The target was a PEP-CTERM sorting domain-containing protein from Cellvibrionaceae.

Target sequence: MKAFMKTLLAGGALLAAASTTQAAVISINVFDDAAAAEALFLSKLNHHVTEDFENLPLHGFAQSHSNDQLAWVDTATTFQTSVGDFTLVTPGGTNAGDTERSTELKIEDSSTGEEGREVASGNWLDSNDAKKVQWNISIGGAPFNAIGFYLADANDQGARLILKLTDGSEVDATYQLTSALPNGNIKYITLTSDVSISSASLIFDTGYAARDGWGIDNVTVGQVPEPGTLLLLGLGLLGLGAARRRMRS

Starting minibinder sequence: GTKAYLYIEDPETGKLILLDIGDKEAELDPSLIDGSKSGIYVIIIYDEDGNITRIIMHFIVAPDN

Structure prediction before any mutation:
């Protein structure tokens, strides 16, 4: 409890867009029961694209190095995916003797990846301990209003959210996705907007140490049915409580 | 039993200010959320064992006056 409260205070402040023409509600949820949350989230989508990284090359090894580990292959600074591009923007700290790996992302599985970073199943995208990874979110240029993904081993993970909405509104805000958490943690994170999103970037930024790498998997981008504004949706759920309070009084 | 806490973030300090407490999210008072002003509301949900099961951040983006 205290760690989550401190992290929200330290990293969760919203820097409101300089100008908006209409109210919009952006809702970010961090779910502890990740599998149940994904199932519920997917059940609400009219349509979606999910990137599970199963069709991207696992990093491998080419024979050319003198130690037990060969040179990495099939890593990249940017992976292009069905949900947009993931780019390593700022490398993290690595062991001094392996700086060539610090600038590229990796597709991992249980045989190649760090134990305890297995996210959903099969392959995942590994941050390679980067300080900043930028996800430019896209499903072929179509508008979307819902994003969901697993995030594993993310400890004190901040994010900067840059949105352009279809009504012309813009958001540029920094917040804390996770607080200090035990190694091997996994969360399901959703972002929804009651106004469709025409462009989005999510910049994963640790702020301090690069040693706390993370994995991301089953990255879904799509649309929920138009749920109305947060106020209207909130009044629907909380309105039963308010009506009950009035009847009690 | 479960607990739900509703906060608003102070935009100048970043401090969370408690607005309401309920035994579940449905018991929080919706009239405390002002959809006409930009702001950040945070809801923290606890299970009966005191573990956080959900954190909700609502970013309200309203036109500047």
């Amino acid at each position: 409890m205290k760690a989550f409260m401190k992290t929200l205070l330290a990293g969760g402040a919203l820097l409101a867009a300089a100008s908006t023409t209409q109210a919009a509600v952006i809702s970010i949820n961090v779910f502890d029961d990740a599998a149940a949350a994904e199932a519920l989230f997917l059940s609400k989508l009219n349509h979606h694209v999910t990137e599970d990284f199963e069709n991207l090359p696992l990093h491998g090894f080419a024979q050319s190095h003198s130690n037990d580990q060969l040179a990495w292959v099939d890593t990249a600074t940017t992976f292009q995916t069905s949900v947009g591009d993931f780019t390593l923007v700022t490398p993290g700290g690595t062991n001094a003797g392996d700086t060539e790996r610090s600038t590229e992302l990796k597709i991992e599985d249980s045989s190649t990846g760090e134990e305890g970073r297995e996210v959903a199943s099969g392959n995942w995208l590994d941050s390679n301990d980067a300080k900043k990874v930028q996800w430019n979110i896209s499903i072929g240029g179509a508008p979307f209003n819902a994003i969901g993904f697993y995030l594993a081993d993310a400890n004190d993970q901040g994010a900067r959210l840059i949105l352009k909405l279809t009504d012309g509104s813009e958001v540029d805000a920094t917040y804390q996705l996770t607080s200090a958490l035990p190694n091997g943690n996994i969360k399901y994170i959703t972002l929804t907007s009651d106004v469709s999103i025409s462009s989005a970037s999510l910049i994963f930024d640790t702020g301090y140490a690069a040693r706390d790498g993370w994995g991301i998997d089953n990255v879904t981008v799509g649309q929920v049915p138009e749920p109305g504004t947060l106020l209207l949706l909130g009044l629907g759920l909380l309105g039963l409580g308010a009506a009950r309070r009035r009847m009690r009084s | 039993g479960t607990k739900a806490y509703l906060y608003i973030e102070d935009p100048e300090t970043g401090k969370l200010i408690l607005l309401d407490i309920g035994d579940k999210e449905a018991e929080l008072d919706p009239s405390l959320i002002d959809g006409s002003k930009s702001g950040i509301y945070v809801i923290i949900i606890y299970d009966e064992d005191g573990n956080i099961t959900r954190i909700i951040m609502h970013f309200i983006v309203a036109p500047d006056n």

All structures and binding effects described here were computed, not measured.

The first mutant combined P30F and I56H. The binder's loop residue Pro30 had no stable target contact, while Ile56, on its fourth strand, rested against target Asn29. Once both mutations were introduced, the predicted interaction weakened. The mutant could not be placed reliably on the target, and neither mutation could be blamed individually.

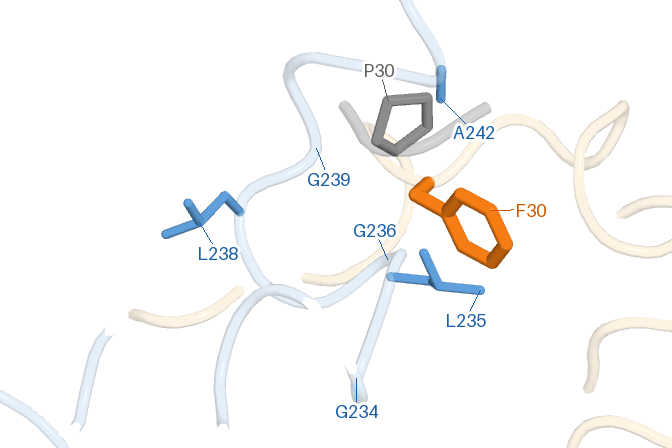
P30F near target Leu235 and Leu238, with the old side chain in gray, the new one in orange and target residues in blue. Each close-up shows one of several predicted models, with close polar atoms joined by dashes; the text follows the consensus of the predictions, so the two can differ.

G39W replaced a glycine on the binder's third strand that made no consistent target contact. Taken on its own, it was predicted to disfavor binding strongly. No reliable bound arrangement emerged, possibly because the binder's fold had no room for so large a side chain.

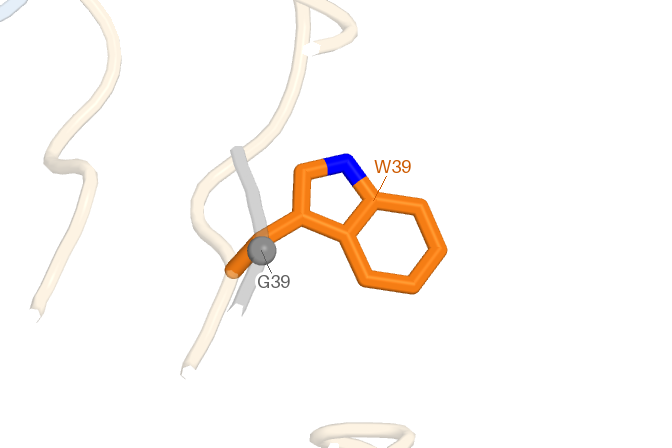
G39W, with no target residue close enough to be drawn.

H58F altered a fourth-strand histidine that hydrogen-bonded to target Ser27. The resulting mutant was predicted to bind far more loosely than the starting design. Its placement was uncertain, and the phenyl ring's inability to form that hydrogen bond may have contributed.

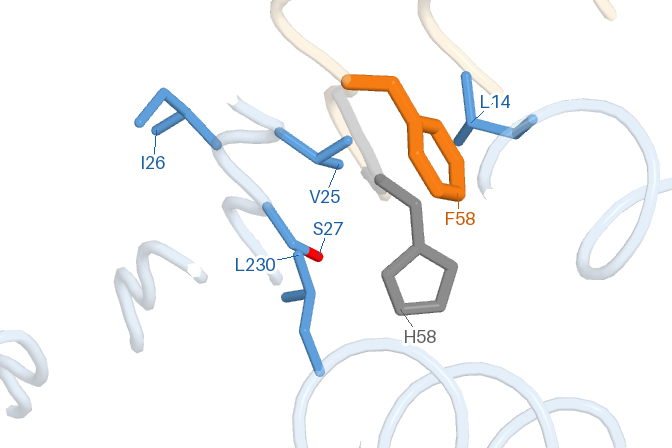
H58F beside target Val25, Ile26 and Ser27.

P63D changed a loop proline near the binder's C-terminus that lay against target Thr21. Predicted affinity went down. The binder adopted a different pose in which Asp63 had no lasting partner, suggesting that a charged group was a poor substitute for the compact ring.

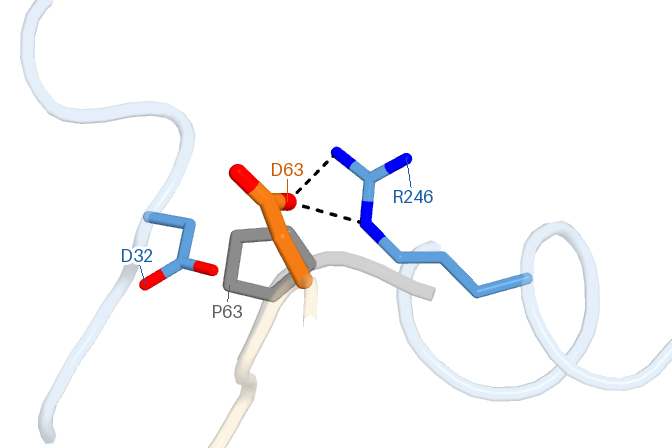
P63D with target Asp32 and Arg246, the earlier binder superimposed on the new pose.

M57I and F59I were made together on the fourth strand. Binder Met57 and Phe59 formed backbone hydrogen bonds with target Ile28 and Ile26, respectively. Both contacted target Ile28 and Tyr175, and Phe59 also reached Ile26 and Ala173. The modelled hold on the target became tighter, making this the best design so far. In a shifted pose, Ile57 retained the methionine's contacts, while Ile59 kept its backbone bond and sat against target Ile26 and Val171. Beta-branched residues favor strands and may have steadied the pairing, although neither mutation was tested alone.

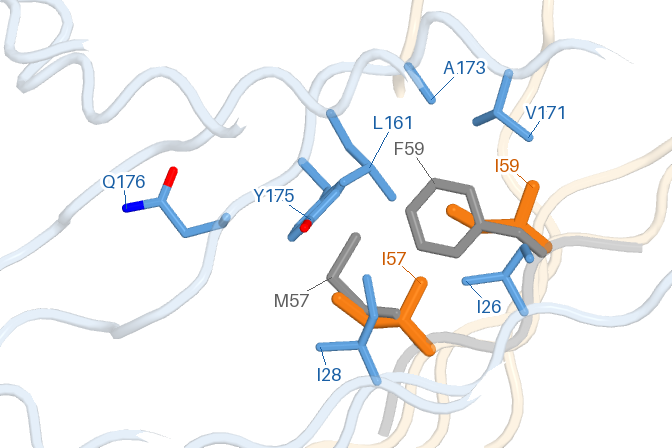
M57I and F59I among target Ile26, Ile28, Val171 and Tyr175, the earlier binder superimposed on the new pose.

I59V shortened the new isoleucine that touched target Ile26 and Val171. Once it was made, the computed interaction was undermined. The pose shifted, and Val59 stayed paired with target Ile26 but contacted Tyr175 in place of Val171. Since valine is also beta-branched, poorer filling of this hydrophobic patch was a likelier cause than strand preference.

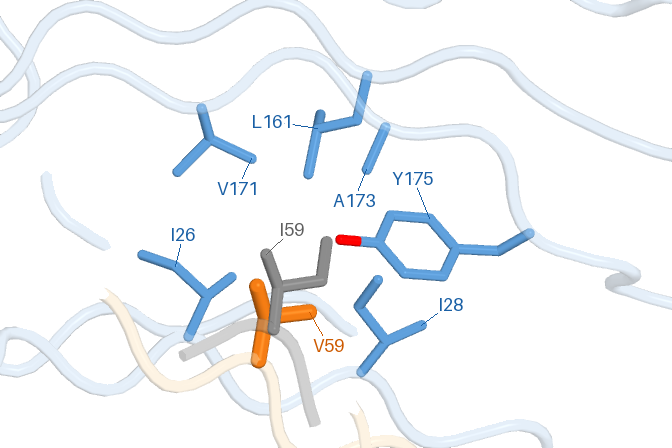
I59V among target Ile26, Val171 and Tyr175.

P63I returned to the binder proline that met target Thr21. With isoleucine introduced, the predicted interaction weakened relative to the best design so far. The binder moved so that Ile63 formed a backbone hydrogen bond with target Gln22 and touched Asp167, while binder Ile40 and Ile59 gained contact with target Tyr175. These gains did not explain the result, but both replacements at position 63 gave up proline's rigidity, which may have mattered.

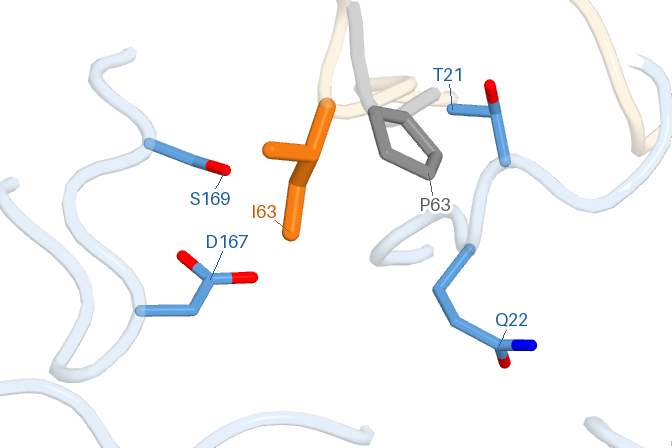
P63I near target Thr21, Gln22 and Asp167, the earlier binder superimposed on the new pose.

H58S put a small polar residue in place of the histidine bonded to target Ser27. By itself, it appeared to disfavor modelled binding. Ser58 only grazed target Ile26 and Ser27, and the repositioned binder lost the contact between its Pro63 and target Thr21. Together with H58F, this suggested that the position needed both reach and hydrogen-bonding ability.

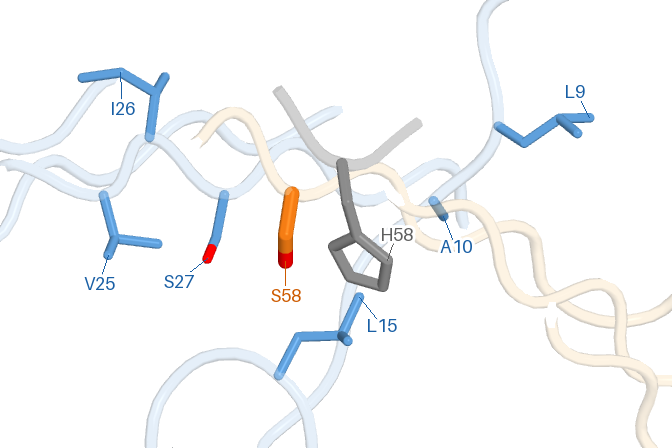
H58S beside target Val25, Ile26 and Ser27.

I21E placed a charge on the binder's second strand, where Ile21 had no persistent target contact. The mutant was predicted to bind more tightly than the best design so far, and the mutation was carried forward. The pose shifted, but Glu21 found no regular partner either, so the contacts left the gain unexplained.

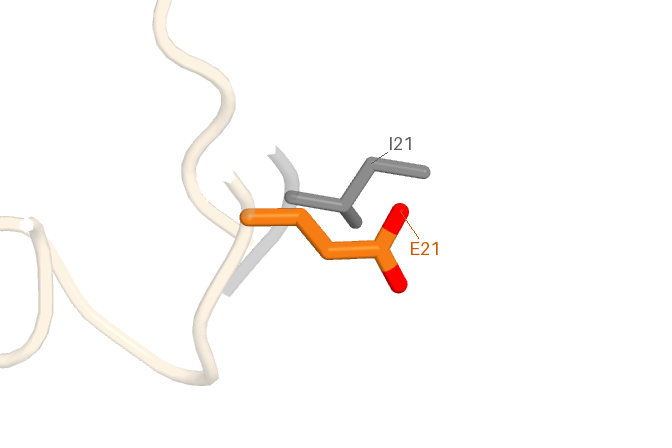
I21E, with no target residue near enough to be shown.

V61R changed a fourth-strand valine that paired with the backbone of target Ala24 and leaned on Ser169. Expected affinity fell. Arg61 kept the pairing, hydrogen-bonded to the backbone of target Glu170 and touched Val171. Those additions may not have repaid the cost of ordering and partly desolvating a long, charged side chain.

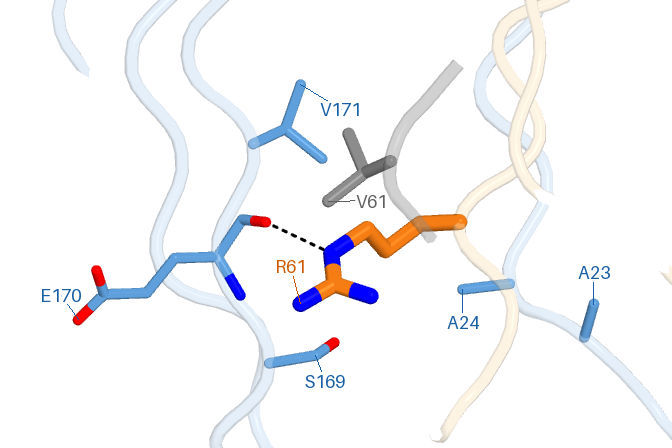
V61R near target Ala24, Ser169, Glu170 and Val171.

R54L and I60V were combined on the same strand. Binder Arg54 hydrogen-bonded to target Asn29 and lay against Phe31, while binder Ile60 contacted target Val25. The predicted hold on the target loosened. In the shifted pose, Leu54 kept only the Phe31 contact, and Val60 merely brushed target Ala23, Ala24 and Val25. Either the lost hydrogen bond or the reduced packing could have been responsible.

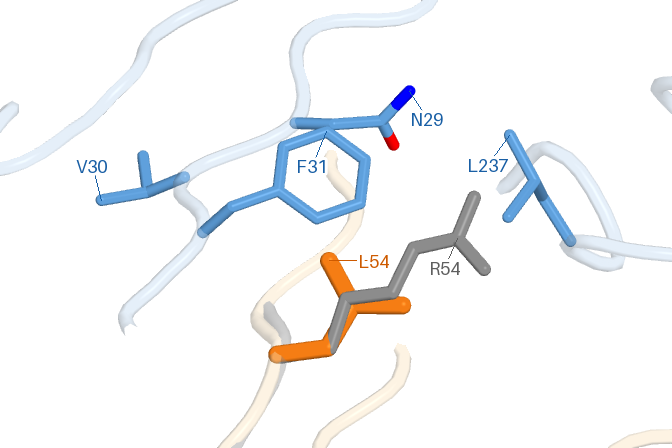
R54L beside target Asn29 and Phe31, the earlier binder superimposed on the new pose.

G35L added a side chain to a binder loop glycine that scarcely reached target Ala23. Once it was made, the computed interaction was strengthened, and this mutant became the best design so far. The pose adjusted and Leu35 settled against Thr229 in a target helix, probably extending the buried surface beyond the paired strand.

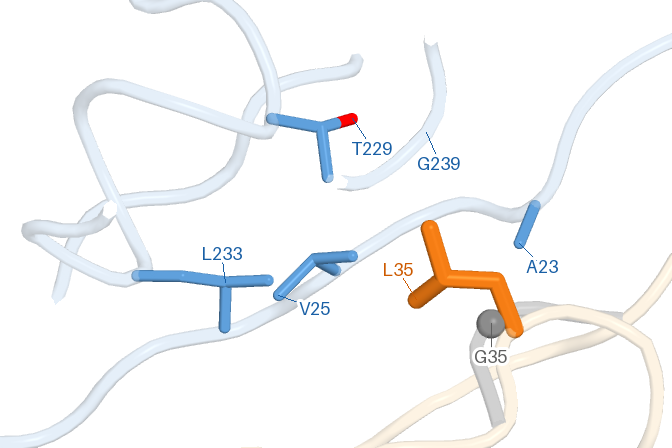
G35L near target Ala23, Thr229 and Leu233, the earlier binder superimposed on the new pose.

E27Y and R54I changed the binder's loop residue Glu27, in marginal contact with target Arg248, and its Arg54, which engaged target Asn29 and Phe31. With both introduced, the predicted interaction weakened sharply. The binder took a different pose, in which Tyr27 had no stable contact and Ile54 paired with and rested against target Ile26, previously the partner of binder Ile59. Losing the arginine may have disturbed the strand alignment, but this mutant could not separate the two effects.

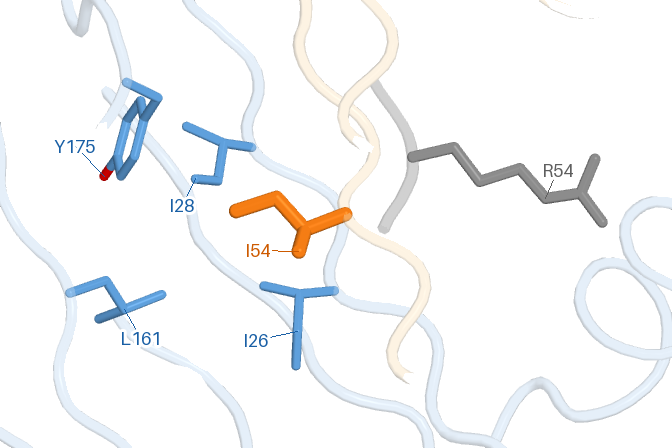
R54I near target Ile26 and Ile28, the earlier binder superimposed on the new pose.

E27D shortened the same glutamate at the fringe of target Arg248 while keeping its charge. Taken alone, it appeared neutral for predicted binding and was not retained. Asp27 made no sustained target contact, implying that the glancing contact had contributed little.

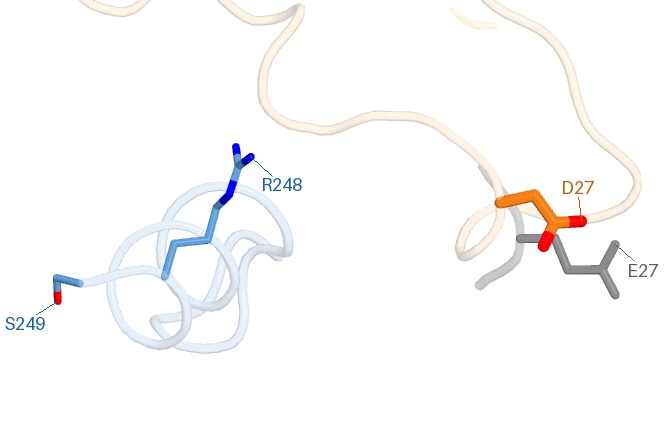
E27D with target Arg248 and Ser249.

R54V replaced only the binder arginine that bonded to target Asn29 and lay along Phe31. The mutant was predicted to be a far looser binder than the best design so far. In a different pose, Val54 paired with the backbone of target Ile28 and contacted Ile28 and Tyr175, taking the place of binder Ile57. All three hydrophobic replacements at position 54 lost the Asn29 hydrogen bond, which plausibly helped to anchor the strand.

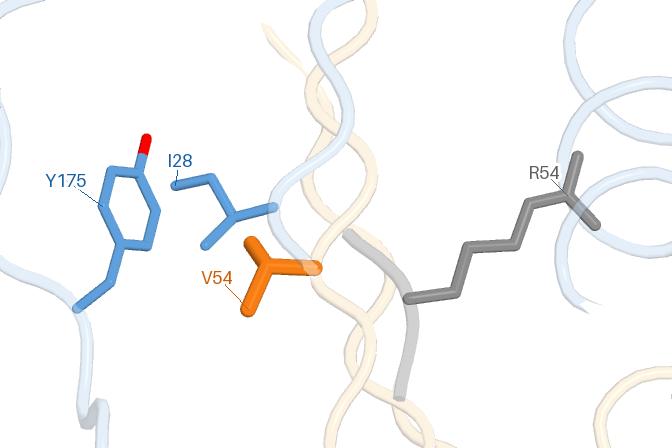
R54V with target Ile28 and Tyr175, the earlier binder superimposed on the new pose.

The best design overall carried I21E, G35L, M57I and F59I. It ranked far above the starting design in predicted binding, and its interface was modelled with confidence.

Final sequence: GTKAYLYIEDPETGKLILLDEGDKEAELDPSLIDLSKSGIYVIIIYDEDGNITRIIIHIIVAPDN

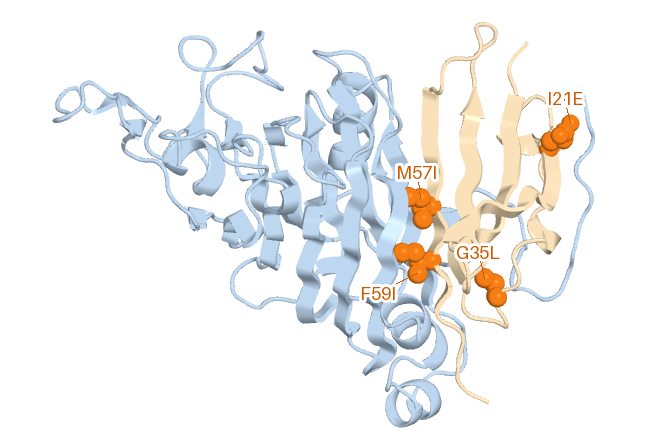
The final complex, with the target in pale blue, the binder in pale orange and side chains that differ from the start as orange spheres.

Overall, the predictions favored a binder strand whose positions 53, 55, 57, 59 and 61 paired with the backbones of target Asp32, Val30, Ile28, Ile26 and Ala24. Isoleucines at binder positions 57 and 59 together suited the hydrophobic patch around target Ile26, Val171 and Tyr175, while binder Ile56 and Ile60 covered target Asn29 and Val25. Polar side chains with sufficient reach were preferred at two binder positions, Arg54 for target Asn29 and His58 for target Ser27. Outside the strand, the predictions favored binder Leu35 against target Thr229, proline at 63 and, for unclear reasons, glutamate at 21. They disfavored hydrophobic replacements at 54 or 58, side chains as short as serine at 58 or valine at 59, arginine at 61 and tryptophan at 39.